The target was the archaeal cell division protein SepF.

Target sequence: MEKQQEKTIYLKAYPIRSYDDVKRIKDDVSSGNIVIIRFTPLVKKSLDELSKSVDELYKFVMALGGDIARLGEDRIVITPPGIKIYRESGLKY

Starting nanobody, numbered sequentially along the chain: QVQLVESGGGSVQAGGSLRLSCAASGNTFSKYVFGWFRQGPGKEREGVASIRGSDGSTYYTDSVKGRFTISQDNAKNTIYLQMNSLKPEDTAMYFCAGGVLGVSGRLYPNFAQYWGRGTQVTVSS

This is the structural model for those sequences.
């Protein structure tokens, strides 16, 4: 019998409407969930807030050991450690 | 949507200079981070330089610092890459890219939304 301490992994999808939403996004990812955020409302509201939010999320997820990428036209996917976003080509970052 | 068209590529001897242009369609220029990427024969595509339209902040990869300058002309919706002191290792297809998502003024390829078709730069020794 294997020891099991894993929780259900949720895929959570919701909009980001302001910089204040970044804390909730971080909490969801830190809890081991995949988060997909739609950033269109923030593009319409404030490009400065969008830039600040993406900067913070990128740094957070890299420090956490997760992954982050654009998904389609208007979404970002953010993953906890252990879940990588597959990239078809060998593009350098 | 946004279309990107590169121009200014060509052949030059080592030590020479070239200026690449990337014409962007539309009037969303100040909303975007733009970048230049390059891909040499048999190599992976790599980021070269980026600029944020809203504040002009820039990023350069180490191998081009001091030799290349990225700039923008908001009135013409055009991004430039001035390439000086060119070396044979700068030989590559150069691509313009853009999107609303940047990290500290740097455009990562996984955040790029629009891509140009590329312009060839060949540097002979």
């Amino acid at each position: 019998m294997e020891k099991q301490q894993e929780k259900t992994i949720y895929l959570k999808a919701y909009p980001i409407r302001s910089y204040d939403d970044v804390k909730r996004i971080k909490d969801d990812v830190s809890s081991g969930n995949i988060v997909i955020i739609r950033f269109t409302p923030l593009v319409k509201k404030s490009l400065d807030e969008l830039s600040k939010s993406v900067d913070e999320l990128y740094k957070f997820v890299m420090a956490l050991g997760g992954d982050i990428a654009r998904l389609g036209e208007d979404r970002i996917v953010i993953t906890p450690p252990g879940i990588k976003i597959y990239r078809e080509s060998g593009l350098k970052y | 949507q946004v279309q990107l068209v590169e121009s200014g590529g060509g052949s030059v001897q080592a030590g020479g200079s070239l200026r690449l242009s990337c014409a962007a369609s539309g009037n969303t220029f100040s909303k975007y981070v733009f970048g230049w990427f390059r891909q040499g024969p048999g190599k992976e595509r790599e980021g070269v330089a980026s600029i944020r339209g809203s504040d002009g902040s820039t990023y350069y990869t180490d191998s081009v610092k001091g030799r290349f300058t990225i700039s923008q002309d908001n009135a013409k919706n055009t991004i430039y890459l001035q390439m000086n002191s060119l070396k044979p290792e700068d030989t590559a297809m150069y691509f313009c890219a853009g999107g609303v998502l940047g990290v500290s003024g740097r455009l990562y390829p996984n955040f790029a939304q629009y891509w140009g078709r590329g312009t060839q730069v060949t540097v002979s020794s």

Every structure and outcome here was computed rather than measured, with each effect judged by comparing the scores of predicted interfaces.

The first candidate carried Val103→Leu in the binder's CDR3 loop, where valine rested against Asp55 and Tyr58 on a target helix. It ranked far lower than the starting design and could not be placed reliably on the target. Leucine is only one carbon larger but branches differently, so the site may have been sensitive to size or shape.

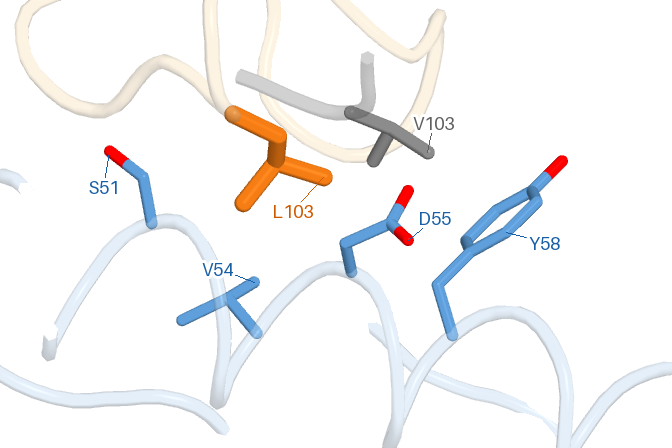
Val103→Leu, with the old side chain in gray, the new one in orange, and target Ser51, Val54, Asp55 and Tyr58 in blue. Each close-up shows one of several predicted models, with close polar atoms joined by dashes; only those that persist from model to model count as bonds in the text.

Asn110→Asp changed a CDR3 residue that touched target Tyr93 and hydrogen-bonded to the backbone of a target strand at Ile68 and Arg70. Predicted binding was essentially unchanged, and the swap was not kept. Aspartate retained the backbone-to-backbone bond with Arg70, met target Ala69 and formed a salt bridge with target Arg87. These gains may have offset the lost Ile68 and Tyr93 contacts.

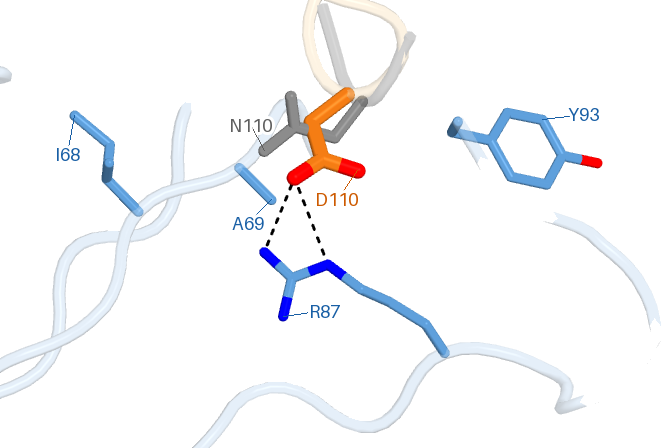
Asn110→Asp beside target Ile68, Ala69, Arg87 and Tyr93.

Gly102→Glu added an acidic side chain where CDR3 only grazed target Val54 and Asp55. The candidate ranked about level with the starting design, which stayed in place. Glutamate made a hydrogen bond to target Ser51, but such a bond may do little more than replace those both groups make with water.

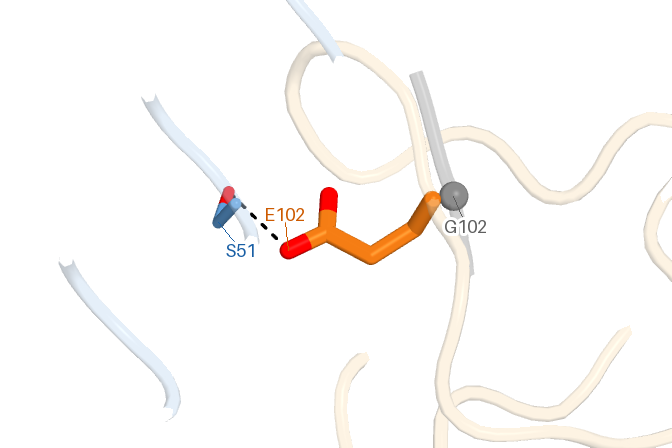
Gly102→Glu with target Ser51.

Asn110→Lys put a long, positively charged side chain in place of the asparagine that contacted target Ile68, Arg70 and Tyr93. This was a better predicted binder and became the best design so far. Both hydrogen bonds to the strand survived, while binder positions 109 and 110 lost contact with Tyr93, Val103 with target Asp55, and Phe111 with target Val54. The contacts did not explain the gain, although attraction to the nearby target Asp67 was plausible.

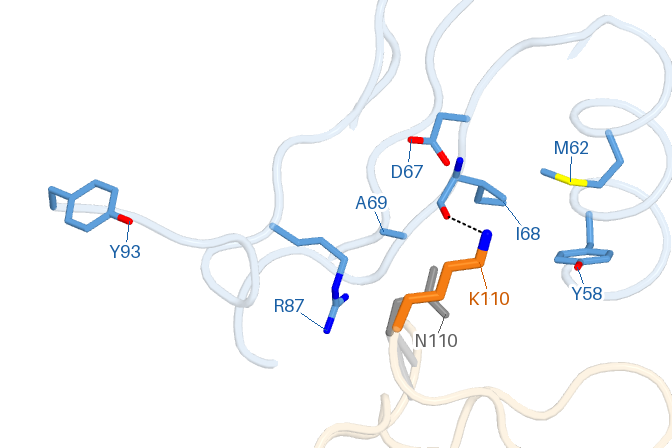
Asn110→Lys among target Asp67, Ile68, Ala69, Arg87 and Tyr93.

Leu101→Pro + Ala112→Pro altered both ends of CDR3. Leucine had nestled among target Phe39, Leu50, Arg70 and Ile76, and the alanine backbone had hydrogen-bonded to Arg70. The pair was expected to hurt and was dropped. Pro101 merely brushed target Leu47 and Leu50, Pro112 lost the hydrogen bond, and the binder shifted, giving up other contacts with target Leu47, Ser51 and Tyr58. Proline has little reach and no backbone NH, so either swap could have been responsible.

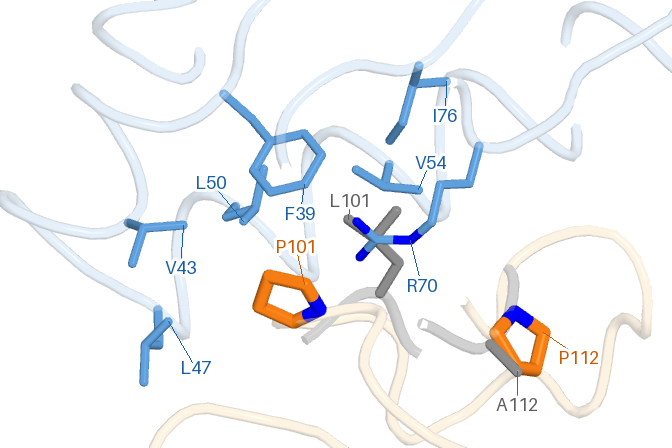
Leu101→Pro + Ala112→Pro with target Phe39, Leu47, Leu50, Arg70 and Ile76.

In Phe111→Asp + Ala112→Leu, the outgoing phenylalanine lay against target Tyr58, Ile68 and Ala69, next to the alanine's backbone bond with target Arg70. The candidate was far inferior by the score, and no dependable binding arrangement emerged. Putting a charge on a largely nonpolar patch was a likely cause, though the leucine may have contributed.

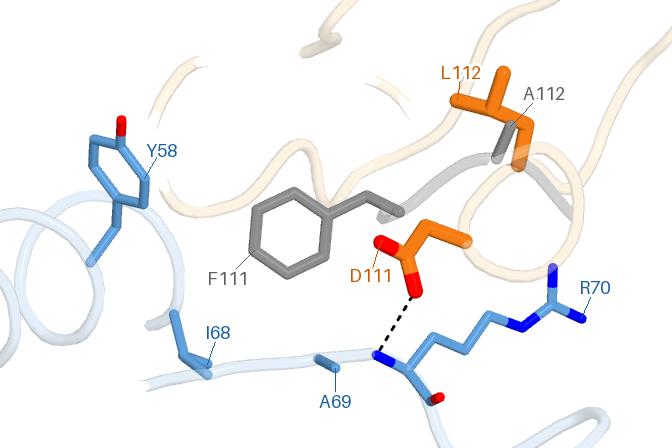
Phe111→Asp + Ala112→Leu with target Tyr58, Ile68, Ala69 and Arg70.

Pro109→Thr + Lys110→Tyr replaced a CDR3 proline that had no consistent partner and the lysine bonded to target Ile68 and Arg70. This candidate was predicted to bind more weakly than the best design so far. Yet Thr109 bonded to the backbone of target Lys92, and Tyr110 hydrogen-bonded to target Tyr58 while touching target Ala69, Arg87 and Tyr93. The Ile68 bond disappeared, and binder Phe111 traded Tyr58 for target Val54, so the added contacts may have displaced more useful ones.

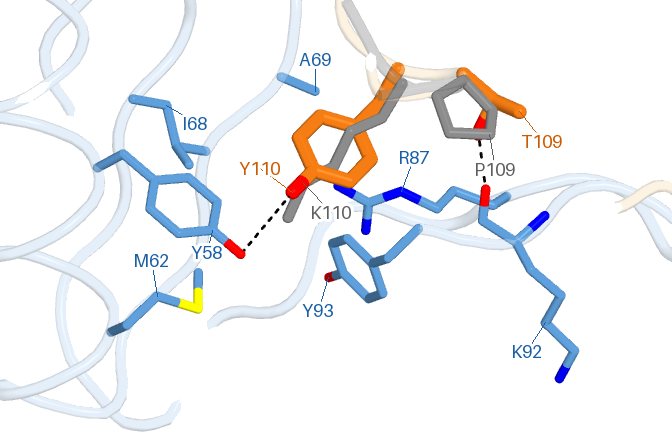
Pro109→Thr + Lys110→Tyr near target Tyr58, Ala69, Arg87, Lys92 and Tyr93.

Gly102→Ala + Ser104→Lys involved two CDR3 residues facing a target helix, the glycine skimming its Val54 and Asp55 and the serine backbone bonding to Asp55. The candidate ranked higher, and both swaps were carried forward with Lys110. The contacts stayed the same and offered no explanation. Alanine might have stiffened the loop, or lysine might have complemented the acidic Asp55, but the two effects were not separated.

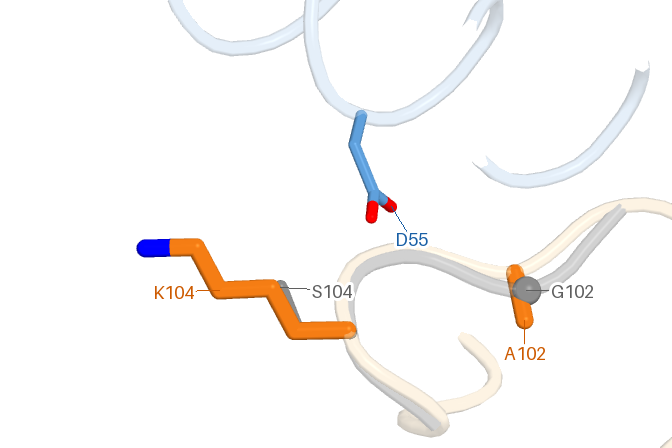
Gly102→Ala + Ser104→Lys beside target Asp55.

Tyr108→Pro exchanged a CDR3 ring that leaned on target Tyr58. The result was a much poorer predicted binder. Proline found no lasting contact, and the hydrogen bonds from binder Arg52 to target Ser51 and from binder Lys110 to target Ile68 vanished. Lost aromatic packing and an altered loop shape probably both mattered.

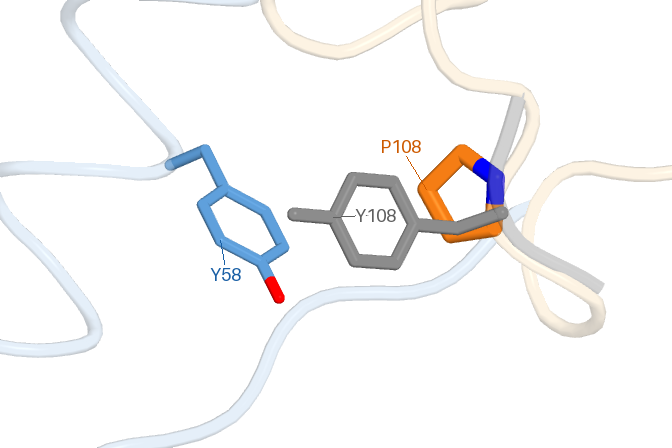
Tyr108→Pro with target Tyr58.

Lys110→Asn restored the starting residue where lysine now touched target Ala69 and bonded to target Ile68 and Arg70. The reversal was expected to hurt, so lysine stayed. Asparagine held only the backbone bond to Arg70, and binder Phe111 left target Tyr58 and met Arg70. This agreed with the earlier comparison of the two residues and suggested that lysine's length or charge suited the strand.

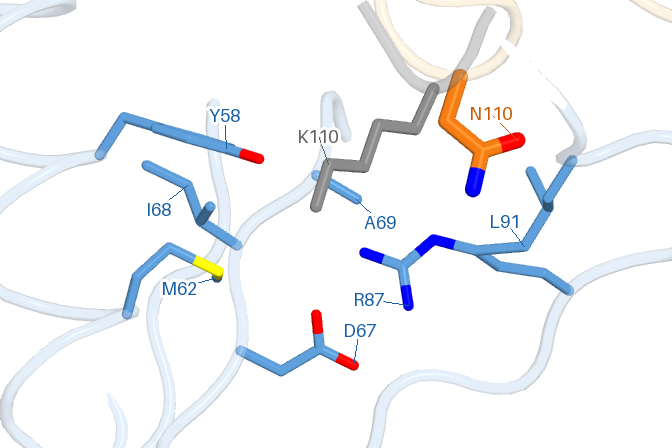
Lys110→Asn among target Tyr58, Asp67, Ile68, Ala69 and Arg87.

Pro109→Leu changed a CDR3 residue that still had no regular contact with the target. Superior by the score, this candidate became the best design so far. Leucine made no regular contact either, and binder Lys110 lost its bond to target Ile68. The benefit was therefore probably indirect, perhaps because removing proline's constraint let neighbouring residues settle differently.

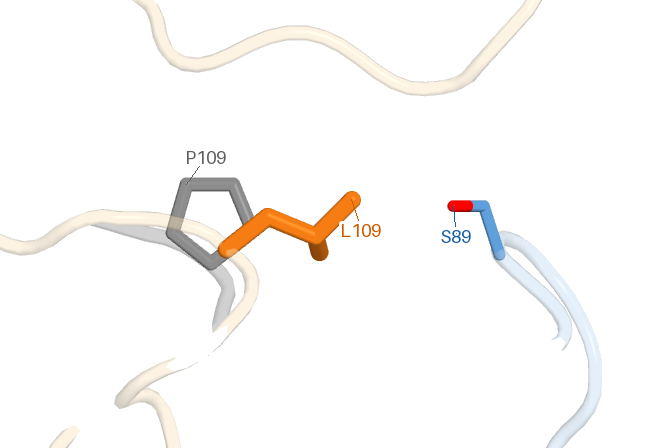
Pro109→Leu with target Ser89.

Ala102→Gly + Lys104→Phe replaced the alanine lightly touching target Val54 and Asp55 and the lysine whose backbone bonded to Asp55. The candidate ranked far lower. Both new residues bonded through their backbones to target Ser51, and phenylalanine lay against target Asp48 and Ser51. Binder Arg52 gained a salt bridge with Asp48, but the binder's own Asp55 also came near that negative charge. Binder Val103 lost target Tyr58, and Lys110 lost target Ala69 and Arg70, suggesting that the loop had slipped from its main anchors.

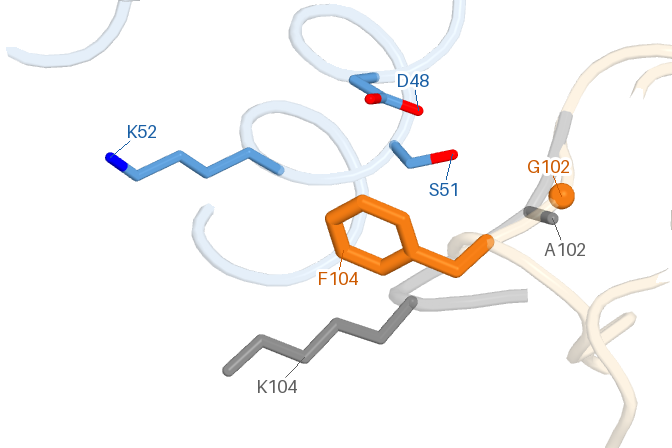
Ala102→Gly + Lys104→Phe near target Asp48, Ser51 and Lys52, with the old binder laid onto the new pose.

Lys110→Asp reversed the charge of a residue that by now formed a salt bridge with target Asp67, besides contacting target Ala69 and Arg70. The candidate was predicted to bind far more weakly. Aspartate again paired with target Arg87, but binder positions 110 and 111 lost their backbone bonds to Arg70, and Phe111 lost target Tyr58. Aspartate had earlier matched asparagine, so the drop probably reflected giving up lysine's advantage, together with a looser hold on the strand in this version of the loop.

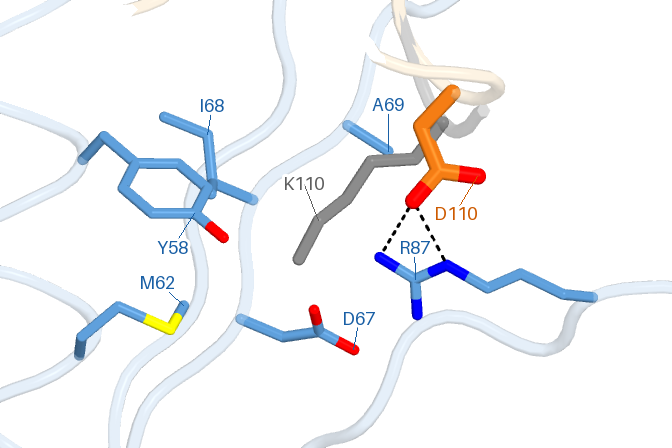
Lys110→Asp beside target Tyr58, Asp67, Ala69 and Arg87.

Leu101→Ile + Tyr108→Phe made two conservative changes, to the leucine among target Phe39, Leu50, Arg70 and Ile76 and to the tyrosine on target Tyr58. It was a poorer predicted binder and was set aside. Isoleucine exchanged Arg70 for target Val54, and Phe108 kept Tyr58, although binder Phe111 lost it. Leucine's shape or tyrosine's hydroxyl may have mattered beyond simple hydrophobicity.

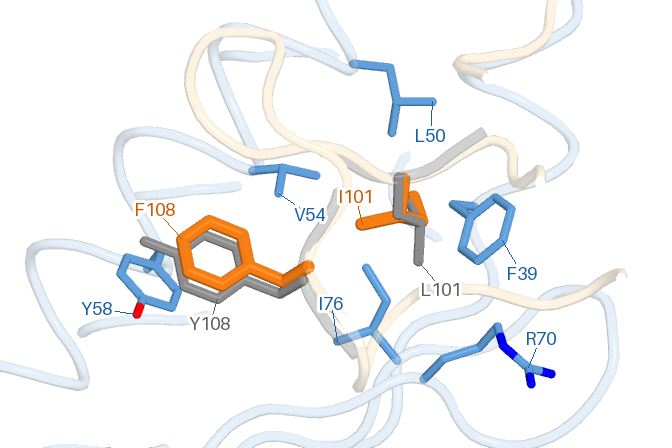
Leu101→Ile + Tyr108→Phe with target Phe39, Leu50, Val54, Tyr58, Arg70 and Ile76.

Tyr108→Pro came up again, now next to binder Leu109, with the tyrosine still resting on target Tyr58. The candidate was inferior by the score. Proline once more had no stable partner, and binder Phe111 lost its backbone bond to target Arg70. A penalty in both settings, though smaller here, suggested that this position benefited from a ring against Tyr58, a less constrained backbone, or both.

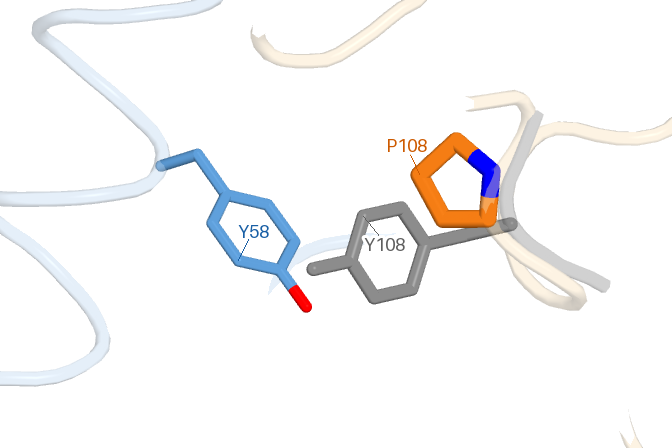
Tyr108→Pro beside target Tyr58.

Leu101→Phe + Phe111→Gly enlarged the side chain contacting target Phe39, Leu50, Arg70 and Ile76 and removed the one covering target Val54, Tyr58, Ile68 and Ala69. The combination was expected to hurt greatly, and the binder's position became uncertain. Crowding at the first site or an empty space at the second could have accounted for this.

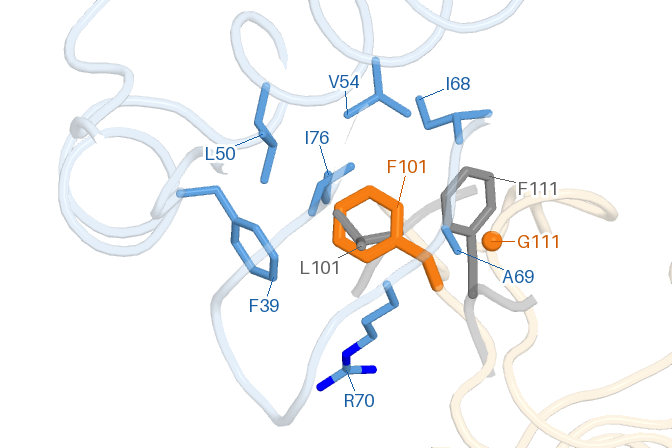
Leu101→Phe + Phe111→Gly among target Phe39, Leu50, Val54, Ile68, Ala69 and Ile76.

Arg52→Lys + Phe111→Asp changed a CDR2 arginine at the edge of target Ser51 along with the CDR3 ring on target Val54, Tyr58, Ile68 and Ala69. This candidate ranked far lower and gave no trustworthy complex. Because lysine preserved the charge at a light contact, the aspartate was the likelier cause, though it was not tested alone.

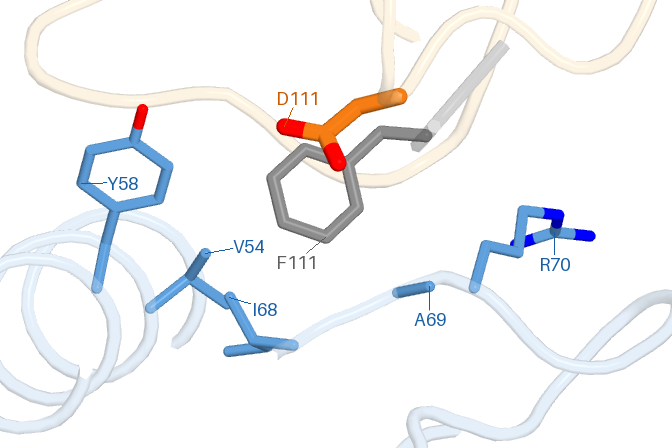
Phe111→Asp with target Val54, Tyr58, Ile68, Ala69 and Arg70.

Ala102→Phe + Phe111→Asp added a ring where alanine grazed target Val54 and Asp55, and removed the ring lying between the target's helix and strand. Much weaker binding was predicted, with no convincing placement on the target. Every candidate containing Asp111 had fared this way whatever its second swap, which implicated the loss of Phe111 and left the effect of Phe102 unknown.

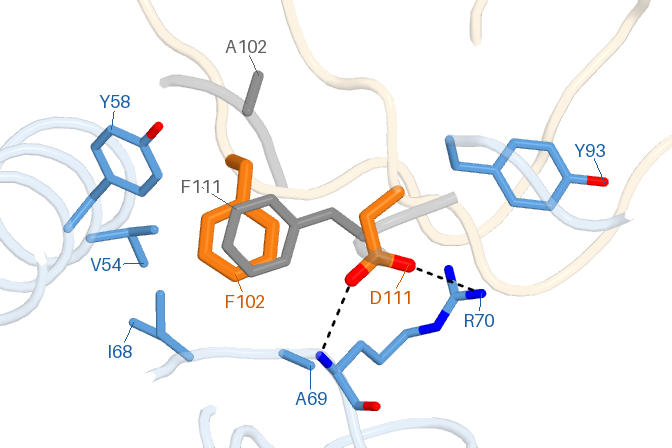
Ala102→Phe + Phe111→Asp near target Val54, Tyr58, Ile68, Ala69 and Arg70.

Gly99→Ser + Gln113→His altered the base of CDR3, where glycine had no persistent contact and glutamine lay against target Arg70 and Glu73. The pair was expected to help, and both swaps were kept. Histidine preserved those contacts and added a hydrogen bond to Glu73. Binder Val100 gained contact with target Leu50 and framework Gln39 with target Leu91, while Phe111 lost its backbone bond to Arg70. The histidine bond was a plausible source of the gain, but serine could also have adjusted the loop.

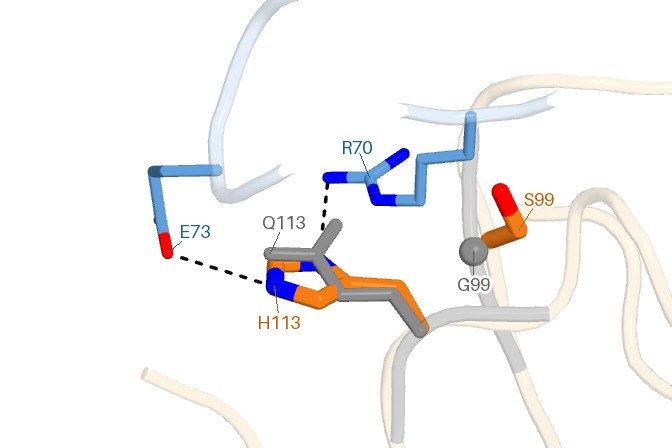
Gly99→Ser + Gln113→His with target Arg70 and Glu73.

That candidate was the best overall. It carried Gly99→Ser + Gly102→Ala + Ser104→Lys + Pro109→Leu + Asn110→Lys + Gln113→His, ranked far higher than the starting design and had a confidently predicted interface.

Final sequence: QVQLVESGGGSVQAGGSLRLSCAASGNTFSKYVFGWFRQGPGKEREGVASIRGSDGSTYYTDSVKGRFTISQDNAKNTIYLQMNSLKPEDTAMYFCAGSVLAVKGRLYLKFAHYWGRGTQVTVSS

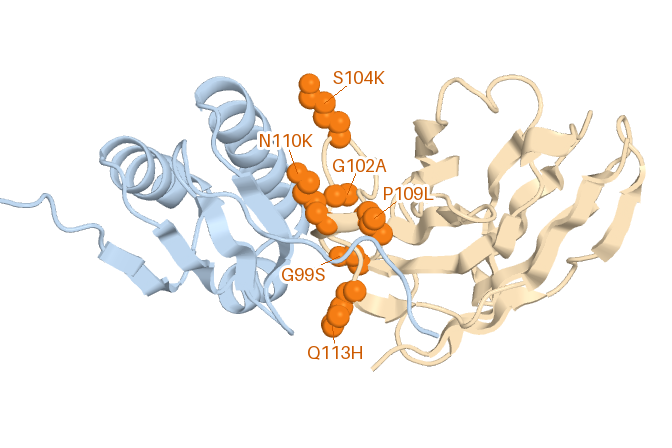
The whole final complex, with the target in pale blue, the binder in pale orange and the side chains that differ from the start as orange spheres.

Against SepF, the predictions favored a CDR3 that covered two neighbouring nonpolar patches with closely fitting side chains. Binder Val100 and Leu101 occupied the patch around target Phe39 and Leu50, with the leucine also reaching target Ile76. Binder Val103, Tyr108 and Phe111 gathered around target Tyr58, with Phe111 extending to target Ile68 and Ala69. Single swaps supported a compact valine at 103 and tyrosine over proline at 108, whereas the case for leucine at 101 and an aromatic ring at 111 rested on paired swaps.

Around this core, the predictions favored backbone hydrogen bonds from binder position 104 to target Asp55 and from 110 to target Arg70. Lysine was the preferred residue tried at 110, where it could reach target Asp67 despite the nearby positive charge of target Arg87, and leucine was preferred to proline at 109. Ala102 with Lys104, and Ser99 with His113, were favored as pairs. Outside CDR3, binder Lys31, Arg52, Gln39 and Phe95 met target Leu47, Ser51, Leu91 and Tyr93, respectively, though their individual worth was untested.

The predictions disfavored leucine at binder position 103, proline at 108 and replacing Lys110. They also disfavored the combinations that removed the ring at 111, reshaped Leu101 or put phenylalanine at 104. New contacts were no guarantee of tighter predicted binding, particularly when existing packing against target Tyr58 was lost along the way.